# Study questions on a nanobody against an MBL fold metallo-hydrolase

An aspartate on an exposed loop, followed directly by a threonine and an isoleucine, is the most distinctive residue of this site: an acidic group beside a mostly greasy surface. The target is an MBL fold metallo-hydrolase from bacteria, possibly one domain of a longer protein. The binder is a nanobody, a single antibody domain that reaches its target mainly through three loops, CDR1 to CDR3. Everything here, structures and outcomes alike, is computed; nothing has been measured in a binding assay.

Target sequence: MANLSPGRGIEVKYIIITHTHLDHLGAFQEVRAKLGAPVAIHKLEAGFLPSPPELTLEDGDLVSFGTVSLKVIHTPGHSQGSLCLLSGKHLLSGDTLFPGGPGKTWTPADFEQIVRSITEKLFILPDETLVYPGHGDDTILAKEKKEFAVFSSRPRTPGLCGDVLWLSS

Starting nanobody: QVQLQESGGGLVQPGGSLRLSCAASGSISDIKFLGWYRQPPGKQREWVATILSDGTTHYADSVKGRFAISRDNAKNTVYLQMNDLKPEDTAVYYCNAHQGFLESWGQGTQVTVSS

Co-folded model of the target and the binder:
Amino acid sequence: MANLSPGRGIEVKYIIITHTHLDHLGAFQEVRAKLGAPVAIHKLEAGFLPSPPELTLEDGDLVSFGTVSLKVIHTPGHSQGSLCLLSGKHLLSGDTLFPGGPGKTWTPADFEQIVRSITEKLFILPDETLVYPGHGDDTILAKEKKEFAVFSSRPRTPGLCGDVLWLSS
Amino acid sequence: QVQLQESGGGLVQPGGSLRLSCAASGSISDIKFLGWYRQPPGKQREWVATILSDGTTHYADSVKGRFAISRDNAKNTVYLQMNDLKPEDTAVYYCNAHQGFLESWGQGTQVTVSS
Repeated sequence: MANLSPGRGIEVKYIIITHTHLDHLGAFQEVRAKLGAPVAIHKLEAGFLPSPPELTLEDGDLVSFGTVSLKVIHTPGHSQGSLCLLSGKHLLSGDTLFPGGPGKTWTPADFEQIVRSITEKLFILPDETLVYPGHGDDTILAKEKKEFAVFSSRPRTPGLCGDVLWLSS
Repeated sequence: QVQLQESGGGLVQPGGSLRLSCAASGSISDIKFLGWYRQPPGKQREWVATILSDGTTHYADSVKGRFAISRDNAKNTVYLQMNDLKPEDTAVYYCNAHQGFLESWGQGTQVTVSS
């Protein structure tokens, strides 16, 4: 679950969920009650929440608060409603893109889908784009593009999915 | 929020070298993204280089092989070594840091490459 909670002394405007995971849904109601902010999620993930979101998001939507604007990018593959959020050079990638590879996929079709999401929607962004995954280390798009180029230049292993790394697969 | 101050700019002939420094007002050891941008005359600001907290470096294609970014966490300083300078490298160079989504910029230092 991704949450836009700026530093201390700032009012929380939105709780944005990039995808659903059962371990995180247990805390959802507690966080919602504490923050009092509207919940936003992609329409394809909304049914997994224990209570309805205030907002559903689609590819290309803008979420604005104050002078900050986040562009919603629908990046299916890890889940059907997975999304990334873009503000300037900052890409909140959720579980779509990590240092060295895409997020986990469960079938080869999902792997091909997440690769299309990344290449068609994320790799068109500038090289200096800073990438902030839902967990683990951050990366920069320049690095991921170069490693993907190496991956794409090699014969693809049939049936590839799971935890894939660009340079090791 | 960290404050940044660049130095080391100046006038240099084509093929020459300059080293820019960016002094930070506080610790940079936990800052994940430090970088340099430049604004050529009459153009928009453009990315030059980024160094991550693990020391890995990334460069715009136009400067790769000629420029080297580094960080000295003990001195809270980021450097840009610029070699084989060309007239198109003429710009105001800005140091940049990200503390989460808080973005800090220096005031800039002028680099002019001219014969």

Residues are numbered sequentially along each chain as shown, not by an antibody scheme. The distinctive aspartate is the target's Asp138. Around it lie Leu130 and Tyr132 on a strand, Thr139 and Ile140 on the same loop, and Ala142 and Lys143 on a helix. Further off are His90 and Leu92 on another strand, with Lys89 beside them. In the starting model, the binder's CDR1 meets Asp138, CDR2 covers Ile140 and Lys143, and CDR3 reaches Lys89, His90 and Leu92. Each mutant below is made from the current lead, which at first is the starting nanobody.

1. Phe101 sits in CDR3 of the binder. What happens when F101D replaces its aromatic ring with a short, negatively charged side chain? Prediction: the mutant is strongly disfavored by the calculation, and the current lead stays. In the lead, Phe101 rests against the target's Leu92 and Tyr132. With Asp101, the model finds no placement it can trust, so there are no new contacts to read. A likely reason is that a charged group is poorly suited to a greasy, aromatic surface.

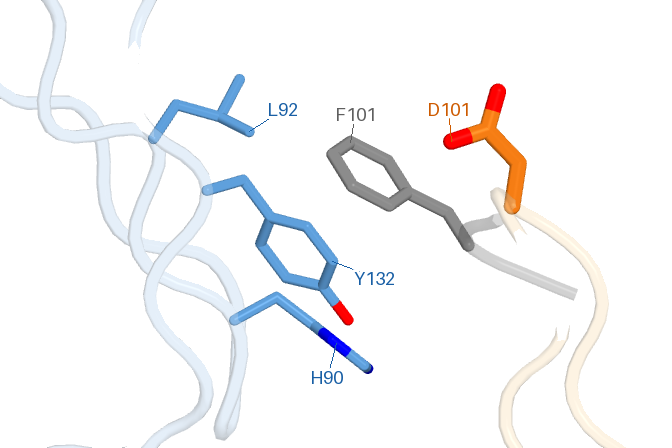
Close-up of F101D, with the old side chain in gray, the new one in orange and the target's His90, Leu92 and Tyr132 in blue. Dashes in these pictures mark polar contacts in a single prediction; the text goes by what most predictions agree on, which may be fewer bonds.

2. Thr50 lies in CDR2. How does the lead respond to T50I, which exchanges a small polar side chain for a larger, fully greasy one? Prediction: the mutant comes out far behind, and the lead is unchanged. Thr50 touches the target's Ile140, and Ile50 leaves the complex without a dependable pose. Greasy against greasy might sound attractive here, so the old contact alone does not explain the result; the extra bulk may be what this position cannot take.

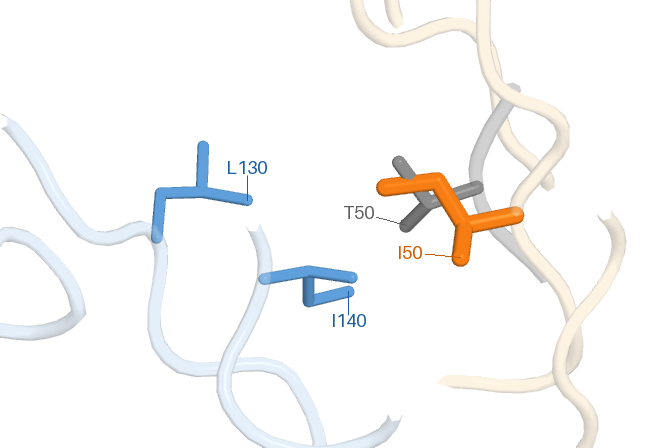
Close-up of T50I, with the target's Leu130 and Ile140.

3. Lys32 belongs to CDR1. What does K32N do, trading a long, positively charged side chain for a shorter, neutral, polar one? Prediction: by the score, this mutant is greatly inferior, and the lead stays as it is. Lys32 lies against the target's Asp138 and forms a salt bridge with it. Asn32 has no charge to offer, and the modelled complex loses its definition. The missing charge pairing is the probable cause.

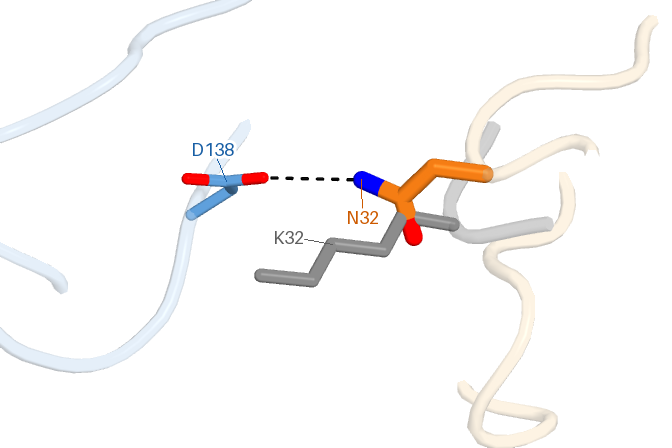
Close-up of K32N, with the target's Asp138.

4. Leu52 is another CDR2 residue. What does L52F achieve by putting an aromatic ring in place of a branched aliphatic chain? Prediction: the mutant comes out level with the lead, which is kept. Leu52 has only marginal contact with the target's Ile140, whereas Phe52 covers both Thr139 and Ile140. The binder's Trp47 also gains contact with Ala142, but its Phe33 gives up Thr139. The gains and the loss may roughly cancel.

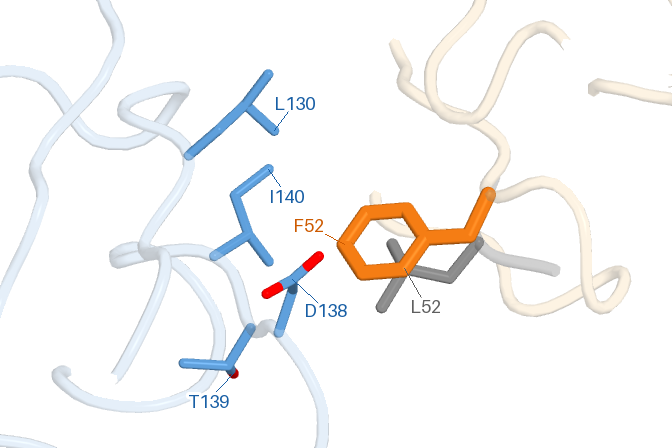
Close-up of L52F, with the target's Leu130, Asp138, Thr139 and Ile140.

5. Phe33 sits in CDR1, close to Lys32. What follows from F33Y, which keeps the ring but adds a hydroxyl group? Prediction: the mutant is disfavored by the calculation, and the lead does not change. Phe33 packs against the target's Leu130, Tyr132, Asp138 and Thr139. Tyr33 keeps Leu130 and Asp138 and adds hydrogen bonds to the Asp138 side of the loop and to the backbone of Thr139, but its packing on Tyr132 and Thr139 is gone. The new polar contacts apparently do not repay that lost packing.

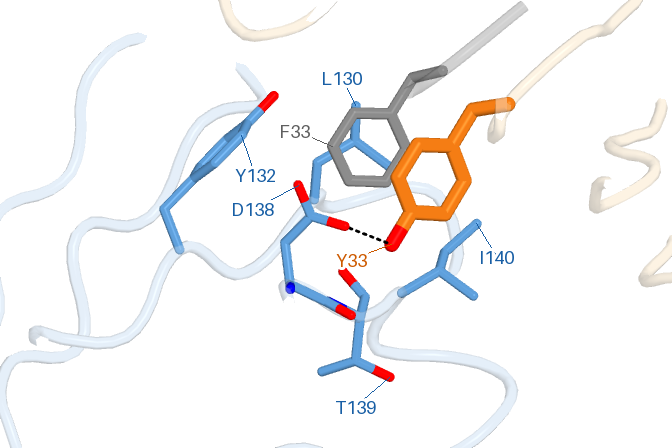
Close-up of F33Y, with the target's Leu130, Tyr132, Asp138, Thr139 and Ile140.

6. Back at Lys32 in CDR1, what does K32L do by offering a greasy side chain in place of the charged one? Prediction: the mutant falls far behind, and the lead remains. The salt bridge between Lys32 and the target's Asp138 cannot form with Leu32, and no reliable arrangement of the two proteins emerges. As with Asn32, the likeliest explanation is that Asp138 is left without a positive partner.

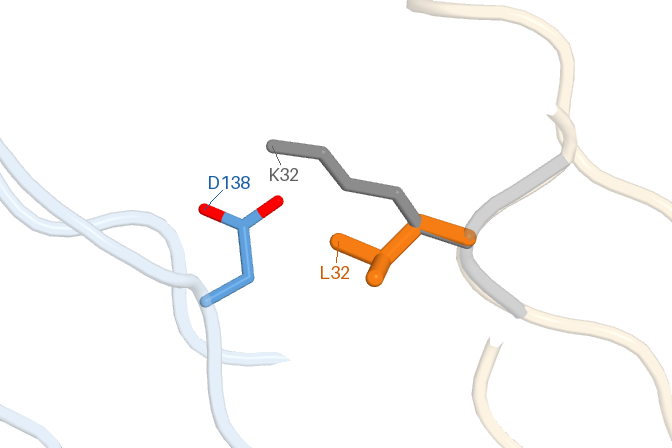
Close-up of K32L laid onto the earlier design's pose, with the target's Asp138.

7. At position 52 in CDR2, what does L52I change, given that leucine and isoleucine are the same size and differ only in where they branch? Prediction: the mutant comes out ahead and becomes the current lead, so Ile52 is carried forward. Leu52 only grazes the target's Ile140, while Ile52 packs on it properly. The different branching probably lets a side chain of equal size meet that greasy neighbor better.

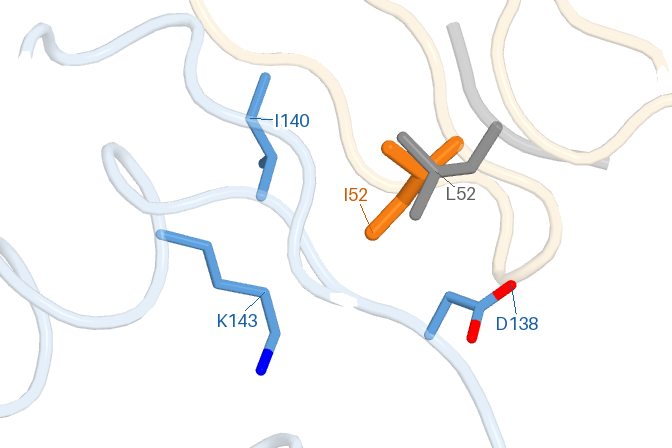
Close-up of L52I, with the target's Asp138, Ile140 and Lys143.

8. The lead now has Ile52. What does I52R do there, introducing a long, positively charged side chain? Prediction: the calculation disfavors this mutant heavily, and Ile52 stays. The packing of Ile52 on the target's Ile140 has no modelled replacement, because Arg52 yields no pose worth interpreting. A charge facing a greasy residue, with the target's Lys143 also nearby, is a plausible reason.

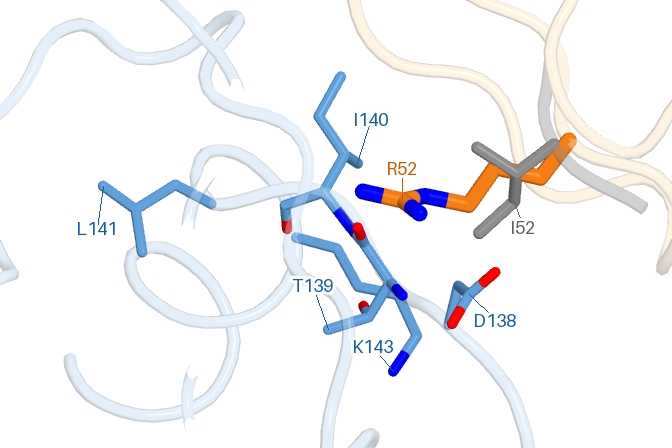
Close-up of I52R laid onto the earlier design's pose, with the target's Asp138, Thr139, Ile140, Leu141 and Lys143.

9. Phe33 in CDR1 comes up again. What does F33W do by replacing the ring with a larger, two-ring one? Prediction: the mutant is inferior by a wide margin, and Phe33 is retained. Phe33 touches the target's Leu130, Tyr132, Asp138 and Thr139 at once; for Trp33 the model cannot settle on an interface. Since both side chains are aromatic, size is the more likely problem.

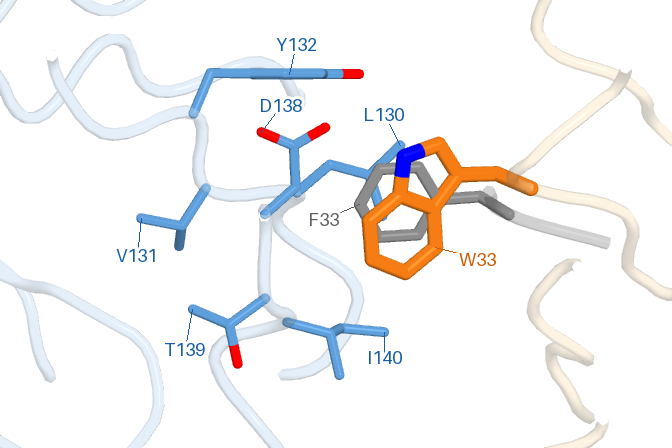
Close-up of F33W, with the target's Leu130, Val131, Tyr132, Asp138, Thr139 and Ile140.

10. Gly100 lies in CDR3, next to Phe101. What happens when G100R gives this bare position a long, charged side chain? Prediction: the mutant comes out behind, and the lead stands. Gly100 has slight contact with the target's Tyr132. In the mutant, the backbone of Arg100 hydrogen-bonds to Tyr132, but the new side chain itself shows no contact with the target. The mutation may therefore add bulk and charge without giving either a partner.

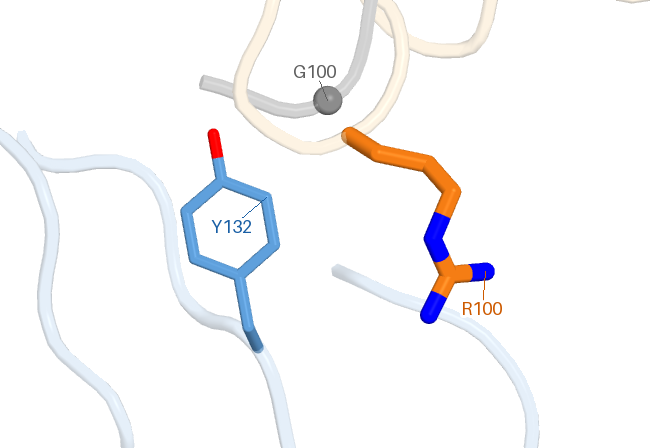
Close-up of G100R, with the target's Tyr132.

11. Asp54 is at the edge of CDR2. What does D54N do, keeping the shape nearly the same but removing the negative charge? Prediction: the mutant is far inferior by the score, and the lead keeps Asp54. Asp54 makes a faint contact with the target's Lys143, and Asn54 holds no steady contact at all. Ile52 gains packing on Thr139, but the binder's Lys64 now sits near the target's Lys146, where like charges repel. Losing a negative charge near a lysine-bearing surface may matter, though such a weak contact hardly accounts for so large a drop.

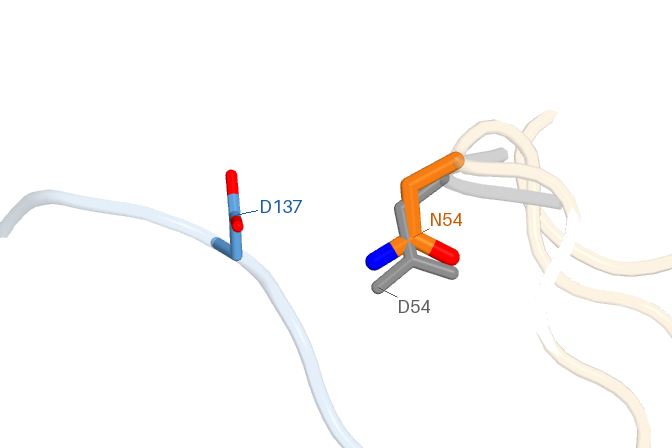
Close-up of D54N, with the old binder laid onto the new pose and the target's Asp137 drawn.

12. His58 sits at the far end of CDR2. How does H58Q fare, swapping a ring for a flexible, neutral, polar chain? Prediction: there is no real difference between this mutant and the lead, which stays in place. His58 packs on the target's Ile140 and Lys143; Gln58 keeps both and adds Ala142. Ile52 also gains Thr139, while His98 in CDR3 loses its hydrogen bond to Lys89. Gains on one side and a loss on the other fit an even result.

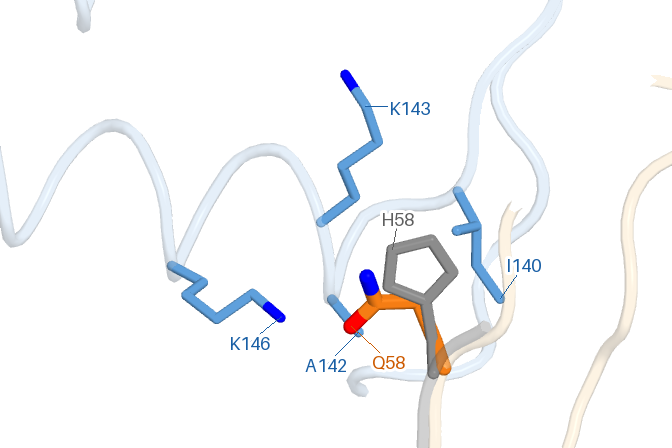
Close-up of H58Q, with the target's Ile140, Ala142, Lys143 and Lys146.

13. What does H58V do at the same position, with a compact, greasy side chain? Prediction: the mutant is favored by the calculation and becomes the current lead, which now carries Ile52 and Val58. Val58 touches the target's Ile140, Ala142 and Lys143, one residue more than His58 does, and the binder's Thr56 gains contact with Lys143. A small nonpolar side chain probably suits Ile140 and Ala142 well.

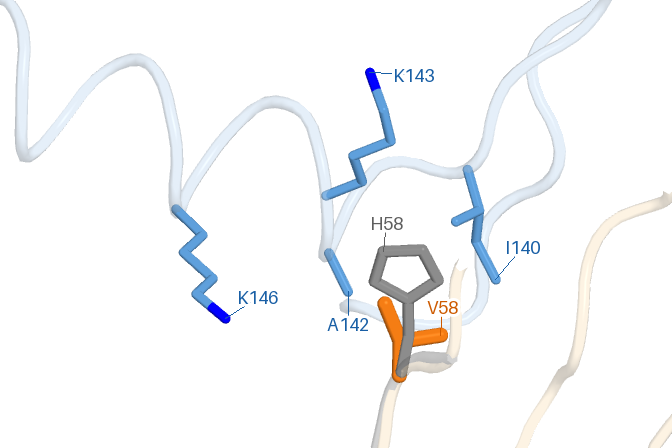
Close-up of H58V, with the target's Ile140, Ala142, Lys143 and Lys146.

14. Asp54 in CDR2 is tested once more. What does D54R do, reversing the charge and lengthening the side chain? Prediction: the mutant comes out behind the lead, which keeps Asp54. In this lead Asp54 has no steady contact with the target, whereas Arg54 forms a salt bridge with Asp137. Trp47 also gains Ile140 and Ala142, and the backbone of Tyr59 hydrogen-bonds to Lys146; Lys32 loses its packing on Asp138. Most of these changes look helpful, so the contacts do not explain the outcome.

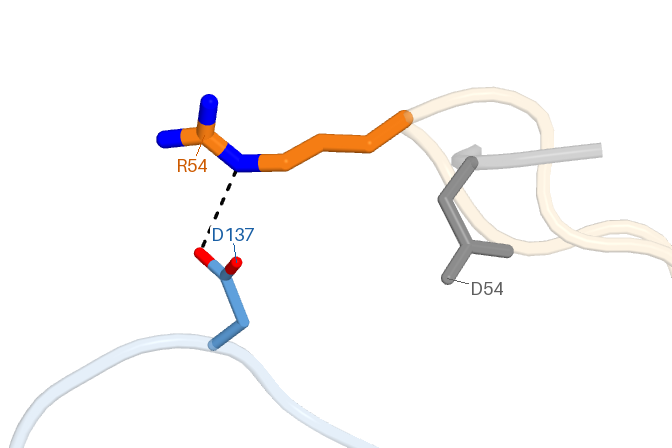
Close-up of D54R, with the target's Asp137.

15. His98 lies in CDR3. What does H98V do, replacing a polar ring with a smaller aliphatic side chain? Prediction: the mutant is superior by the score and becomes the current lead, with Ile52, Val58 and Val98. His98 packs on the target's Lys89, His90 and Leu130, while Val98 keeps only Leu130. Around it, however, Asn96 gains a hydrogen bond to Lys89, and Glu103 gains packing on Lys89 and a hydrogen bond to His90. Lys32 loses its packing on Asp138. The smaller side chain may leave room for the polar neighbors to reach Lys89 and His90.

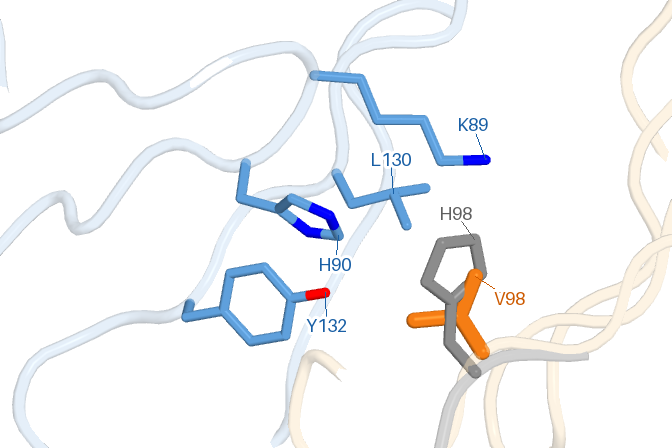
Close-up of H98V, with the target's Lys89, His90, Leu130 and Tyr132.

16. Phe101 in CDR3 returns. What does F101L do, keeping the position greasy but giving up the ring? Prediction: the mutant and the lead come out about equal, and Phe101 stays. Phe101 now touches the target's His90, Leu92 and Tyr132; Leu101 keeps His90 and Tyr132 but misses Leu92. Its nonpolar character probably preserves most of what the position provides.

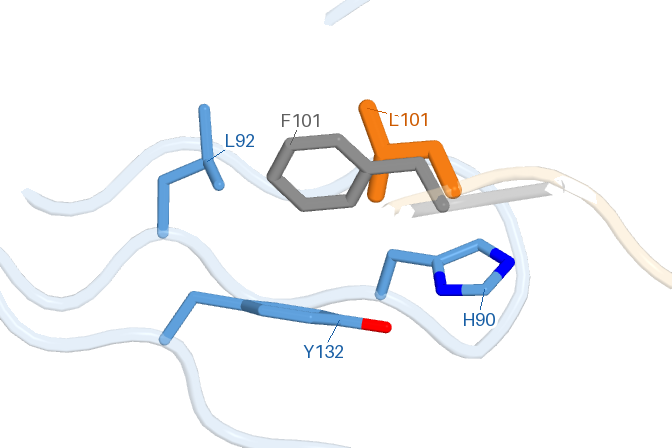
Close-up of F101L, with the target's His90, Leu92 and Tyr132.

17. What does V58T do in CDR2, exchanging one methyl group for a hydroxyl at nearly constant size? Prediction: the calculation separates the two hardly at all, and the lead keeps Val58. Val58 packs on the target's Ile140, Ala142 and Lys143, and Thr58 retains all but Ile140. The similar size of the two side chains may explain why so little changes.

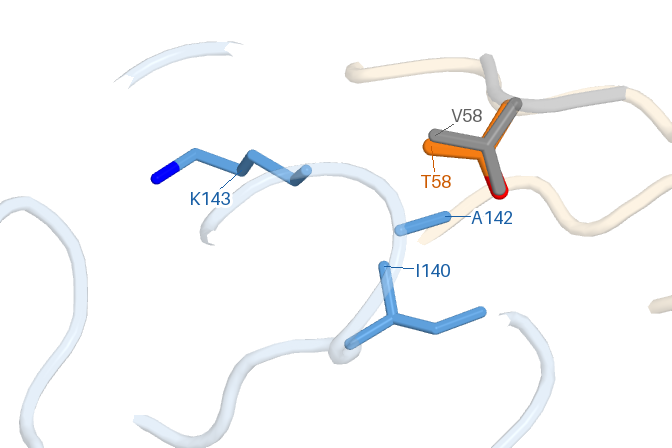
Close-up of V58T, with the target's Ile140, Ala142 and Lys143.

18. Lys32 in CDR1 is changed again. What does K32F do, setting an aromatic ring where the positive charge is? Prediction: the mutant is disfavored by a large margin, and Lys32 stays. The salt bridge from Lys32 to the target's Asp138 gives way to simple packing by Phe32. The whole pose shifts, and Glu103 in CDR3 loses its packing on Lys89 and His90 and its hydrogen bond to His90. Contact with Asp138 without a positive charge seems not to be enough.

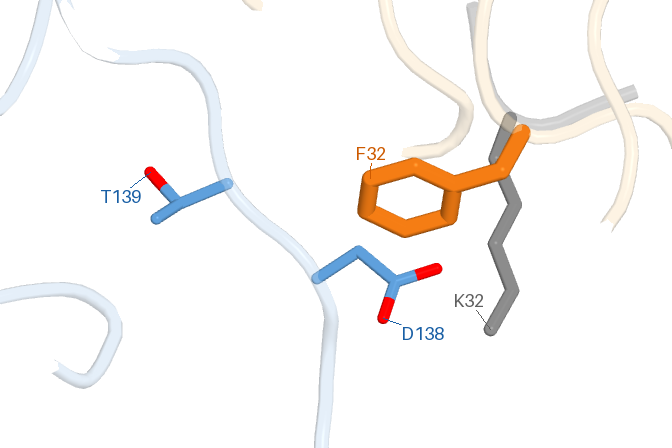
Close-up of K32F, with the target's Asp138 and Thr139.

The overall best is the lead from mutant 15, which differs from the starting nanobody by L52I + H58V + H98V. It comes out far ahead of the start in the prediction, and its interface is modelled with confidence.

Final nanobody: QVQLQESGGGLVQPGGSLRLSCAASGSISDIKFLGWYRQPPGKQREWVATIISDGTTVYADSVKGRFAISRDNAKNTVYLQMNDLKPEDTAVYYCNAVQGFLESWGQGTQVTVSS

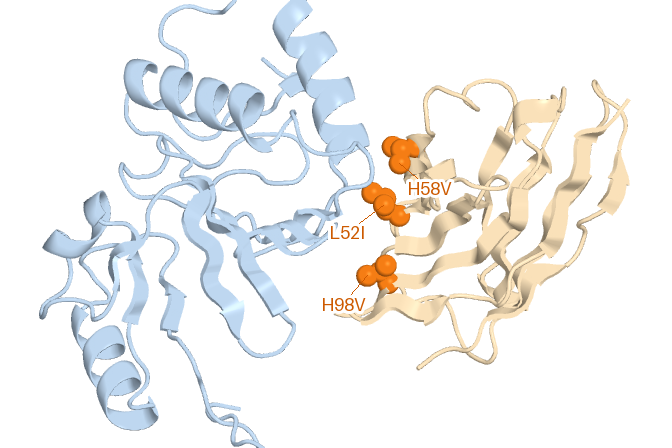
The whole final complex, with the target in pale blue, the binder in pale orange and the side chains that differ from the start as orange spheres.

What does this target want from a binder? First, the predictions favor a positive charge opposite Asp138. Lys32 supplies it, and polar, aliphatic and aromatic replacements all fall far behind. Beside it, position 33 favors phenylalanine: tyrosine is worse and tryptophan much worse, so the ring should be neither more polar nor larger.

In CDR2, the surface around Ile140 and Ala142 favors compact side chains. Isoleucine is preferred at 52, where phenylalanine only matches the original leucine and arginine fails badly. Valine is preferred at 58, with threonine close to it and glutamine no better than the original histidine. Threonine is the safer choice at 50, though only isoleucine is tested against it. Aspartate is worth keeping at 54, although its contacts do not show why.

In CDR3, position 101 needs a greasy side chain, phenylalanine or leucine, and not a negative charge. Valine at 98 is favored over histidine, perhaps because Asn96 and Glu103 then engage Lys89 and His90; those two neighbors are never mutated, so their own importance remains untested. Gly100 is better left without a long, charged side chain. Above all, the predictions advise against removing the charge at 32, placing charges against the greasy surface, and assuming that an added hydrogen bond or salt bridge makes up for a poorer fit.